# Questions for a Minibinder on an RNA-Modifying Enzyme

The target is tRNA-uridine aminocarboxypropyltransferase from Thalassotalea, an enzyme that modifies uridine in transfer RNA. The sequence used here may be one domain of it.

Target sequence: MSRQYCTRCHRPLVTCICEFTYPTANQVEILILQHKSEEKRTKGTAGLLALGLDKCQVFVGEDFSDDAQLNTLLNEPGFETFLLYPGEASDVAAPLEDLTKRNVRLVVLDGTWKKAYKMLQLSKNLHGLSKITLPENFTSEYHIRKHHDPRGLSTLESVVHSLSILENDTDKYQNILIGFKQFNDFQSRLAHTGGN

The binder is a 78-residue helical minibinder.

Starting design: QEEEEEEEEEARASFFEVMYVYIDPRSLSREQLRYYIRRYRRYLRYMEEHVEEIDEDIREDNEFVRELIEKLRRVLRQ

Predicted structure:
């Protein structure tokens, strides 16, 4: 009658994703702005990041301009907050010097291209943030998912590569990519279960 | 085969590239506009020919790319 839910990932027990998370102590805090249509999706990866990364917060919405909690973080004194953002106004991500002495946050948009564009267009509080982008070679060196999907990097992969570059530590985040692959394989098996 | 891997690579469209081109197509030269129109049409053809299941996210992204192609064509006609 009533469904049993995992107390950690908040998914039904039969679709629990906790086994695919890999706890990691990131230095750069990740703020995920997730489109409201993504929140209940079984294939979404924000949960893997939020459960795995020591410093990760998820905000759900579309227009974040008046999100009080987010605005407190964006305006917090002593923090350097960047937006992961494509375009000429962005600096290419590079290792951050003296990171252990700094308080750094990276804002990342989670959604399809249209949804991410819409969140950015509507959320005027993001427009003043310093912007970084991933080096072009990451888009060319990483294979499209095994399902012949040429859309490029997922949000999870973008976060992992950003952390690896900014913290200058590629090996630290590789297990998250392993968990991501295991998660995708699990989700493929669920496709025929009729999941609710 | 290597040919299929090269076709897939040529069809690649990344989140950052698509967003960059969508945000400011007027900063692109006429040659760049033609290049991106051709590249994104190749992406859509690849999706049609090689992706067996198109879920809602893929459909939405493909629709966004179609809008982008039309946006680039409008800029090119100016």

How does it sit? In the model, helix 2 lays Phe15, Phe16, Val18 and Met19 against a greasy patch of the target that includes Leu84, Pro86, Trp113 and Tyr117. Helix 3 brings Tyr43, Tyr46 and Met47 to the target's Pro150 and Arg151. Helix 4 is more polar: its Asp57, Glu60, Asp61 and Glu67 face the target's Arg41, Lys115, Arg151 and Lys114.

Every structure and every outcome below is computed from modelled interfaces; none is measured at the bench. Each mutant is compared with the incumbent, the design that leads at that moment, and replaces it only if it ranks higher.

## Asp24Glu

Asp24 lies in the loop after helix 2. What happens if its acid gains one more carbon?

Result: the edit is predicted to be tolerated, with binding about unchanged, and the incumbent stays. Neither Asp24 nor Glu24 makes a steady contact with the target, which probably explains the small effect. Arg12 of the binder loses its packing on the target's His143, at no visible cost.

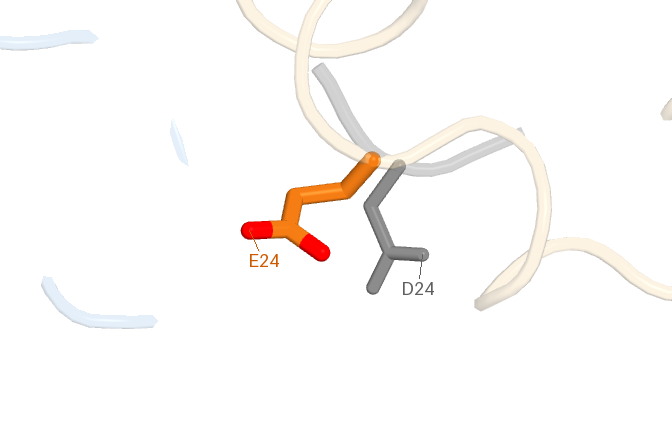
Asp24Glu in close-up, old side chain gray and new one orange, with no target residue (blue) near enough to be drawn. Only one of the repeated predictions is pictured each time, with dashes for its possible hydrogen bonds; the text goes by what most predictions agree on, which may be fewer bonds.

## Asp61Glu

The same small extension can be made at Asp61, on helix 4. Does it matter more here?

Result: the mutant is expected to be a weaker binder, and the incumbent stays. Asp61 has a salt bridge with the target's Arg151, a hydrogen bond to the backbone of Trp113, and packing on Thr112, Trp113 and Arg151. The mutant's modelled pose is too uncertain to show what replaces them. Glutamate keeps the charge, so the likely problem is its extra length.

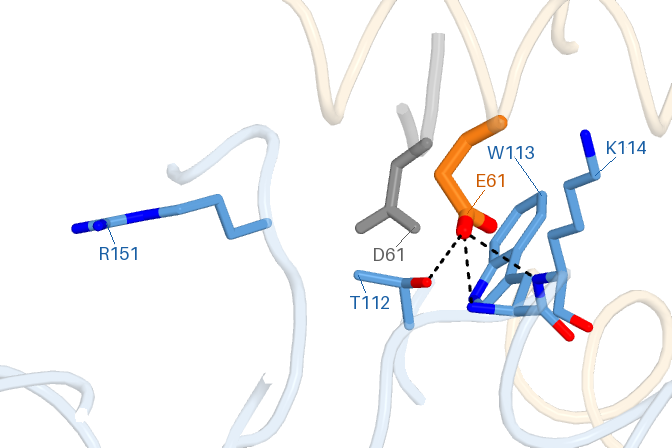
Asp61Glu in close-up, with target residues Thr112, Trp113, Lys114 and Arg151.

## Asp55Glu

Asp55 sits in the loop before helix 4 and has no steady target contact. Is it therefore free to become glutamate?

Result: no, the edit is predicted to diminish binding, and the incumbent stays. The contacts do not explain this: the old residue shows none, and the mutant has no pose reliable enough to read.

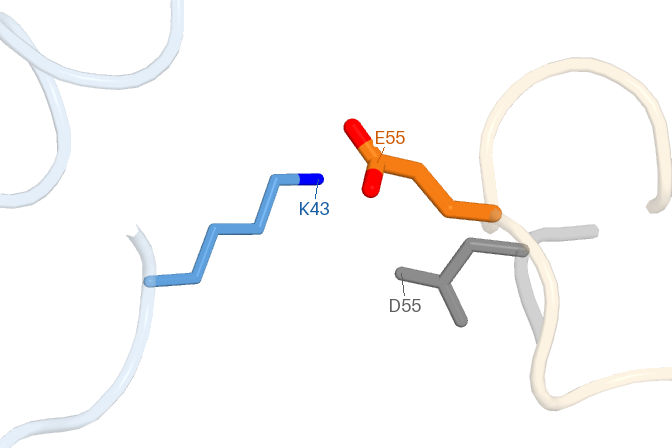
Asp55Glu in close-up, the mutant laid onto the earlier design's pose, with target residue Lys43.

## Tyr46Trp

Tyr46, on helix 3, rests on the target's Pro150. Would a larger aromatic ring do better?

Result: the mutant ranks level with the incumbent, which stays. Trp46 keeps the packing on Pro150 and adds His148. The extra surface brings no predicted gain, and the contacts do not say why.

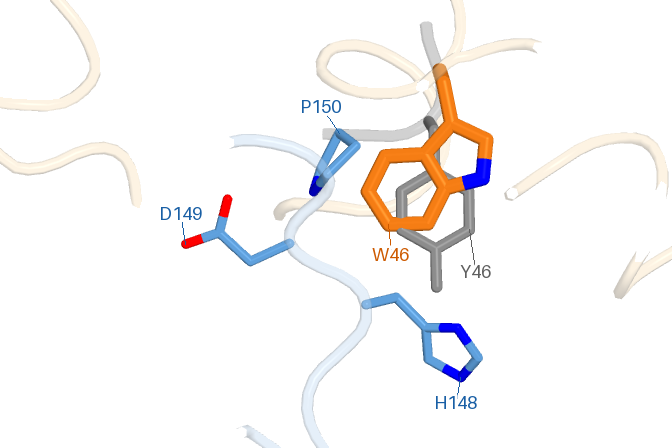
Tyr46Trp in close-up, with target residues His148, Asp149 and Pro150.

## Tyr20Arg with Asp57Asn

Two edits now arrive together. Tyr20 on helix 2 becomes arginine, and Asp57 on helix 4 becomes asparagine. What does the pair do?

Result: the pair is predicted to boost binding by a wide margin, and this mutant becomes the incumbent. Asp57 has a salt bridge with the target's Arg41 but also sits close to the like-charged Glu38. Asn57 hydrogen-bonds to Glu38 and still packs on Arg41 and Thr112, while the binder's Asp55 picks up a salt bridge with Arg41. Tyr20 packs on Gly87 and Glu88; Arg20 makes only slight contact with Pro86 and Glu136. Relief of the repulsion at Glu38 may help, but the two edits are not separated here, so neither can claim the gain.

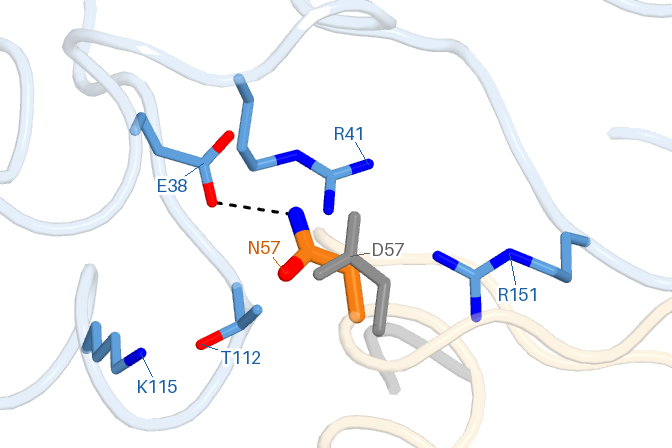
Asp57Asn in close-up, with target residues Glu38, Arg41, Thr112, Lys115 and Arg151.

## Ala13Leu

Ala13 lies in the loop leading into helix 2, close to the target's Trp113. Is there use for a bigger greasy side chain?

Result: the edit is predicted to be advantageous, and the mutant becomes the incumbent. Position 13 keeps its listed contacts: packing on Trp113, and hydrogen bonds from its own backbone to the backbone of Pro150 and Gly152. What changes is nearby, where Phe15 and Met19 now also pack on the target's Tyr85. Leucine's larger nonpolar surface probably suits this greasy setting, though Tyr43 loses a hydrogen bond to Arg151.

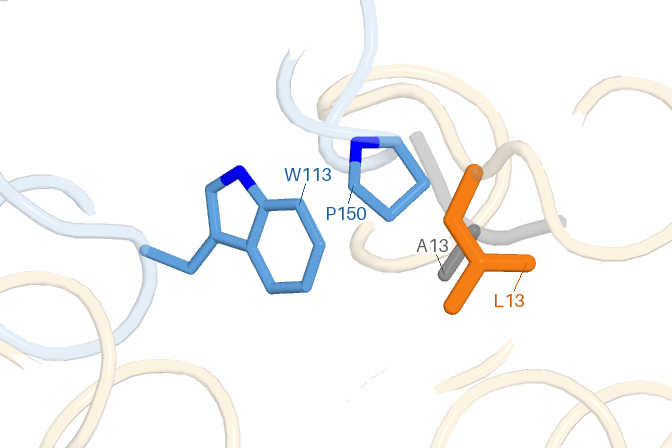
Ala13Leu in close-up, with target residues Trp113 and Pro150.

## Ser27Arg

Ser27, in the loop between helices 2 and 3, has no steady contact. The target's acidic Glu88 is within reach of a longer side chain. Does a positive charge pay off?

Result: the mutant ranks about equal to the incumbent, which stays. Arg27 does form a salt bridge with Glu88, yet no gain is predicted. One plausible reason is that an exposed salt bridge gives back little more than it costs to strip water from both charges.

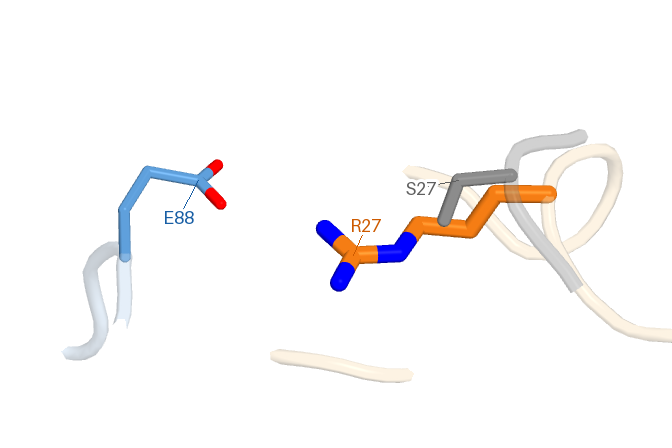
Ser27Arg in close-up, with target residue Glu88.

## Glu8Leu

Glu8 is on helix 1, near the target's His147, His148 and Pro150. What if the acid gives way to a greasy side chain?

Result: the mutant is expected to be a stronger binder and becomes the incumbent. Glu8 makes only glancing contact with those three residues, whereas Leu8 packs on Pro150, a natural match of nonpolar surfaces. Phe16 also gains packing on Leu153 and Ser158 while losing Tyr85, and Arg20 now packs on Glu136.

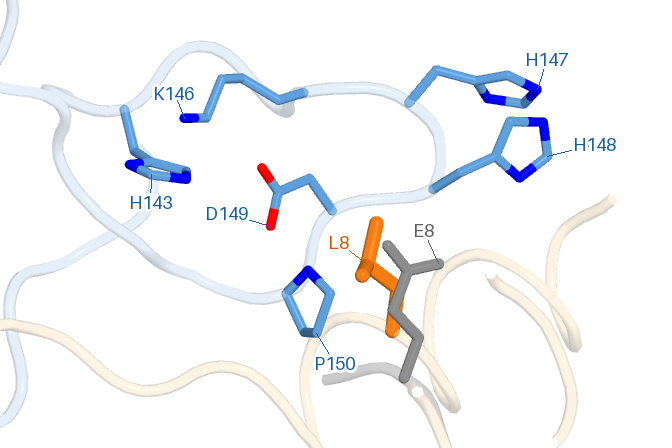
Glu8Leu in close-up, with target residues His143, Lys146, His147, His148, Asp149 and Pro150.

## Met19Leu

Met19, on helix 2, packs on the target's Tyr85, Pro86, Trp113 and Tyr117. Leucine is greasy too. Is it a fair substitute?

Result: the edit is predicted to be damaging, and strongly so; the incumbent stays. Leu19 holds on to Pro86 and Tyr117 but drops Tyr85 and Trp113. Phe15 loses Tyr85 and Pro86 as well, and Phe16 loses Leu153. Leucine's shorter reach is the likely cause.

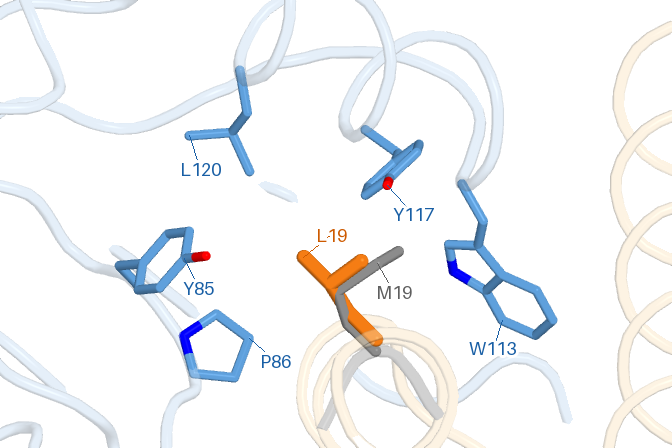
Met19Leu in close-up, with target residues Tyr85, Pro86, Trp113, Tyr117 and Leu120.

## Phe15Gly

Phe15, also on helix 2, packs on the target's Tyr85, Pro86, Trp113 and Ala116. How much rests on that ring?

Result: a great deal, since the mutant ranks far lower and the incumbent stays. Gly15 only grazes Trp113, and Phe16 loses Leu153 and Ser158. New packing by Ile23 on Tyr117 and by Tyr43 on Trp113 does not make up for it. The missing nonpolar bulk is the probable reason.

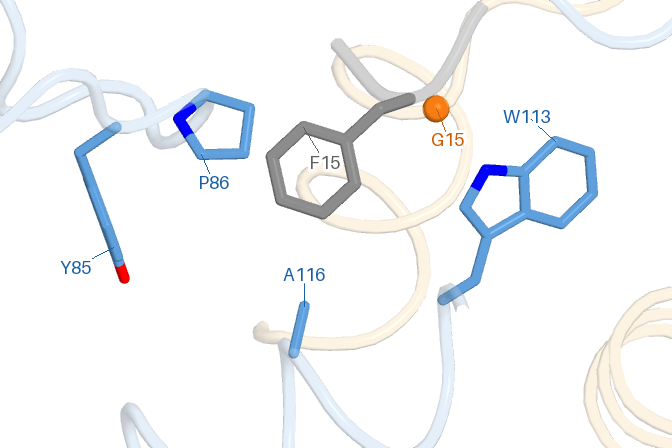
Phe15Gly in close-up, with target residues Tyr85, Pro86, Trp113 and Ala116.

## Phe16Ile

Its neighbor Phe16 packs on the target's Leu84, Pro86, Leu134, Leu153 and Ser158. Can a branched aliphatic side chain fill the same place?

Result: the mutant is expected to be a much weaker binder, and the incumbent stays. Ile16 keeps Pro86 and Leu134 only. It is nonpolar like phenylalanine but smaller, so it probably covers too little of the patch.

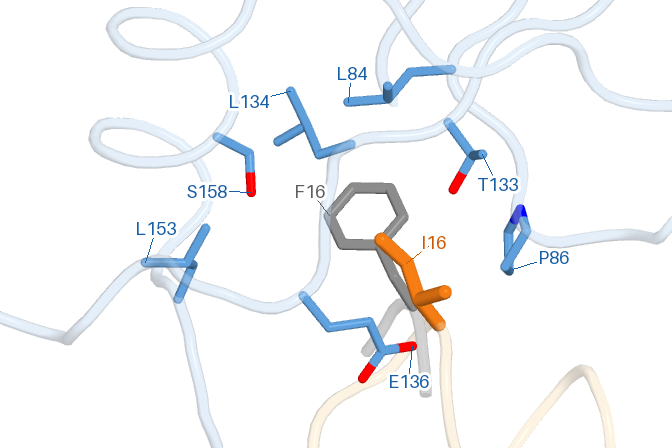
Phe16Ile in close-up, with target residues Leu84, Pro86, Thr133, Leu134, Glu136, Leu153 and Ser158.

## Asp61Trp

Back to Asp61, beside the target's Trp113 and Arg151. Could a large aromatic ring replace the acid?

Result: the edit is predicted to diminish binding severely, and the incumbent stays. Tryptophan has no negative charge to pair with Arg151, a likely part of the loss. The mutant's pose is too uncertain to show more.

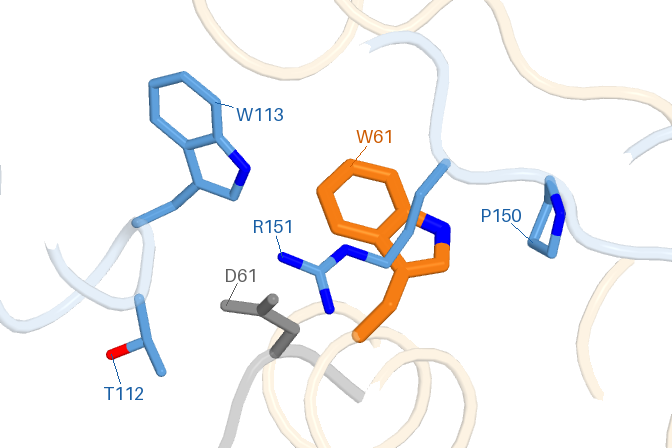
Asp61Trp in close-up, with target residues Thr112, Trp113, Pro150 and Arg151.

## Phe15Tyr

Phe15 again, but now the ring stays and gains a hydroxyl. Is that gentle enough?

Result: no, the edit is predicted to be highly damaging, and the incumbent stays. Tyr15 still packs on Pro86, Trp113 and Ala116 but loses Tyr85, and Phe16 again loses Leu153 and Ser158. A polar hydroxyl probably sits poorly in so greasy a spot.

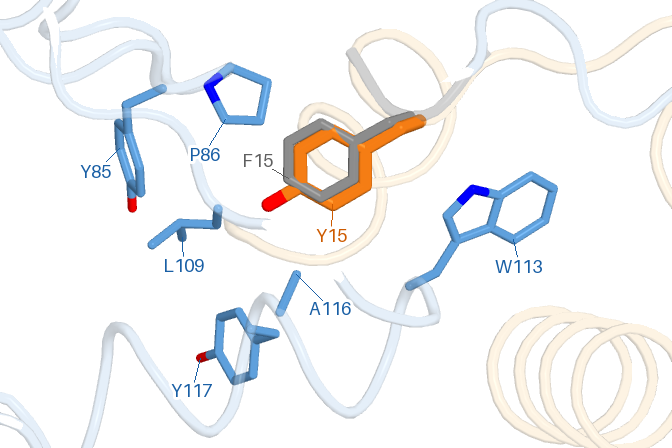
Phe15Tyr in close-up, with target residues Tyr85, Pro86, Leu109, Trp113, Ala116 and Tyr117.

## Ile58Tyr with Asp61Asn

Two helix 4 edits come together: Ile58 becomes tyrosine, and Asp61 becomes asparagine. What follows?

Result: the double mutant ranks far lower, and the incumbent stays. Tyr58 packs on the target's Arg151, just as Ile58 does. Asn61 keeps its hydrogen bond to the backbone of Trp113 but loses the salt bridge with Arg151 and the packing on Thr112. Loss of the charge is a reasonable suspect, though the pair cannot be split.

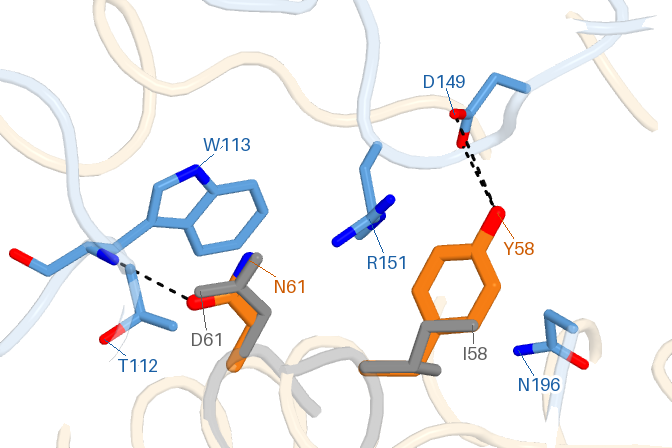
Ile58Tyr and Asp61Asn in close-up, with target residues Thr112, Trp113, Asp149, Arg151 and Asn196.

## Arg20Ile

Arg20, on helix 2, now has a salt bridge with the target's Glu136. Would a nonpolar side chain serve as well?

Result: the mutant is expected to be a weaker binder, and the incumbent stays. Ile20 makes only faint contact with Glu88, and the salt bridge is gone. Phe16 gains Gly87 and Glu88 but gives up Leu84. An uncharged side chain cannot answer the acid at Glu136, which probably matters here.

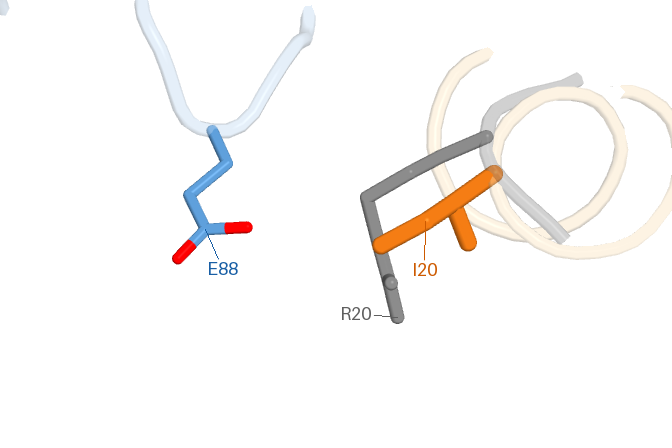
Arg20Ile in close-up, the old binder laid onto the new pose, with target residue Glu88.

## The final design

The overall best is the incumbent carrying Tyr20Arg, Asp57Asn, Ala13Leu and Glu8Leu. It is predicted to bind far better than the starting design.

Final design: QEEEEEELEEARLSFFEVMRVYIDPRSLSREQLRYYIRRYRRYLRYMEEHVEEIDENIREDNEFVRELIEKLRRVLRQ

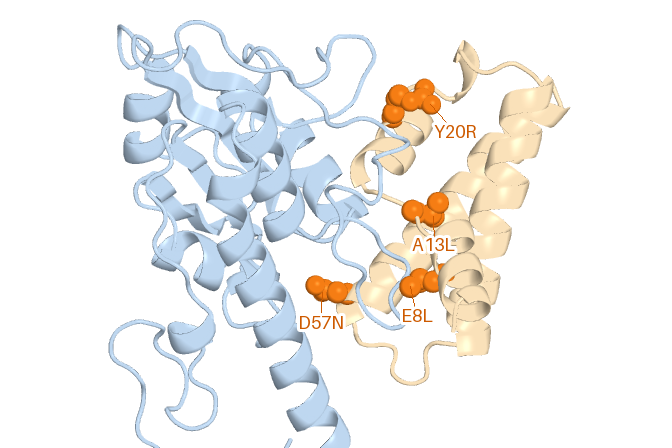
The whole final complex, target pale blue and binder pale orange, with the side chains that differ from the start as orange spheres.

## What this target wants from a binder

The predictions favor a greasy core on helix 2. Position 15 wants phenylalanine, since both glycine and tyrosine fare far worse against Tyr85, Pro86, Trp113 and Ala116. Position 16 wants phenylalanine over isoleucine, and position 19 methionine over leucine. Leucine at positions 8 and 13 extends this nonpolar surface toward Pro150 and Trp113.

Around that core, charge should be placed with care. Position 61 favors aspartate beside Arg151: glutamate and tryptophan both rank lower, as does asparagine when paired with Ile58Tyr. Position 20 favors arginine over isoleucine near Glu136. Asparagine at 57 looks suitable beside Glu38, though it is tested only together with Tyr20Arg. Aspartate is preferred to glutamate at 55, for reasons the contacts leave open.

What should be avoided? The predictions warn against trimming or adding polarity to the helix 2 core, and against altering Asp61. The edits tried at positions 24, 27 and 46 change little, and Ser27Arg and Tyr46Trp show that an added contact need not bring a predicted gain.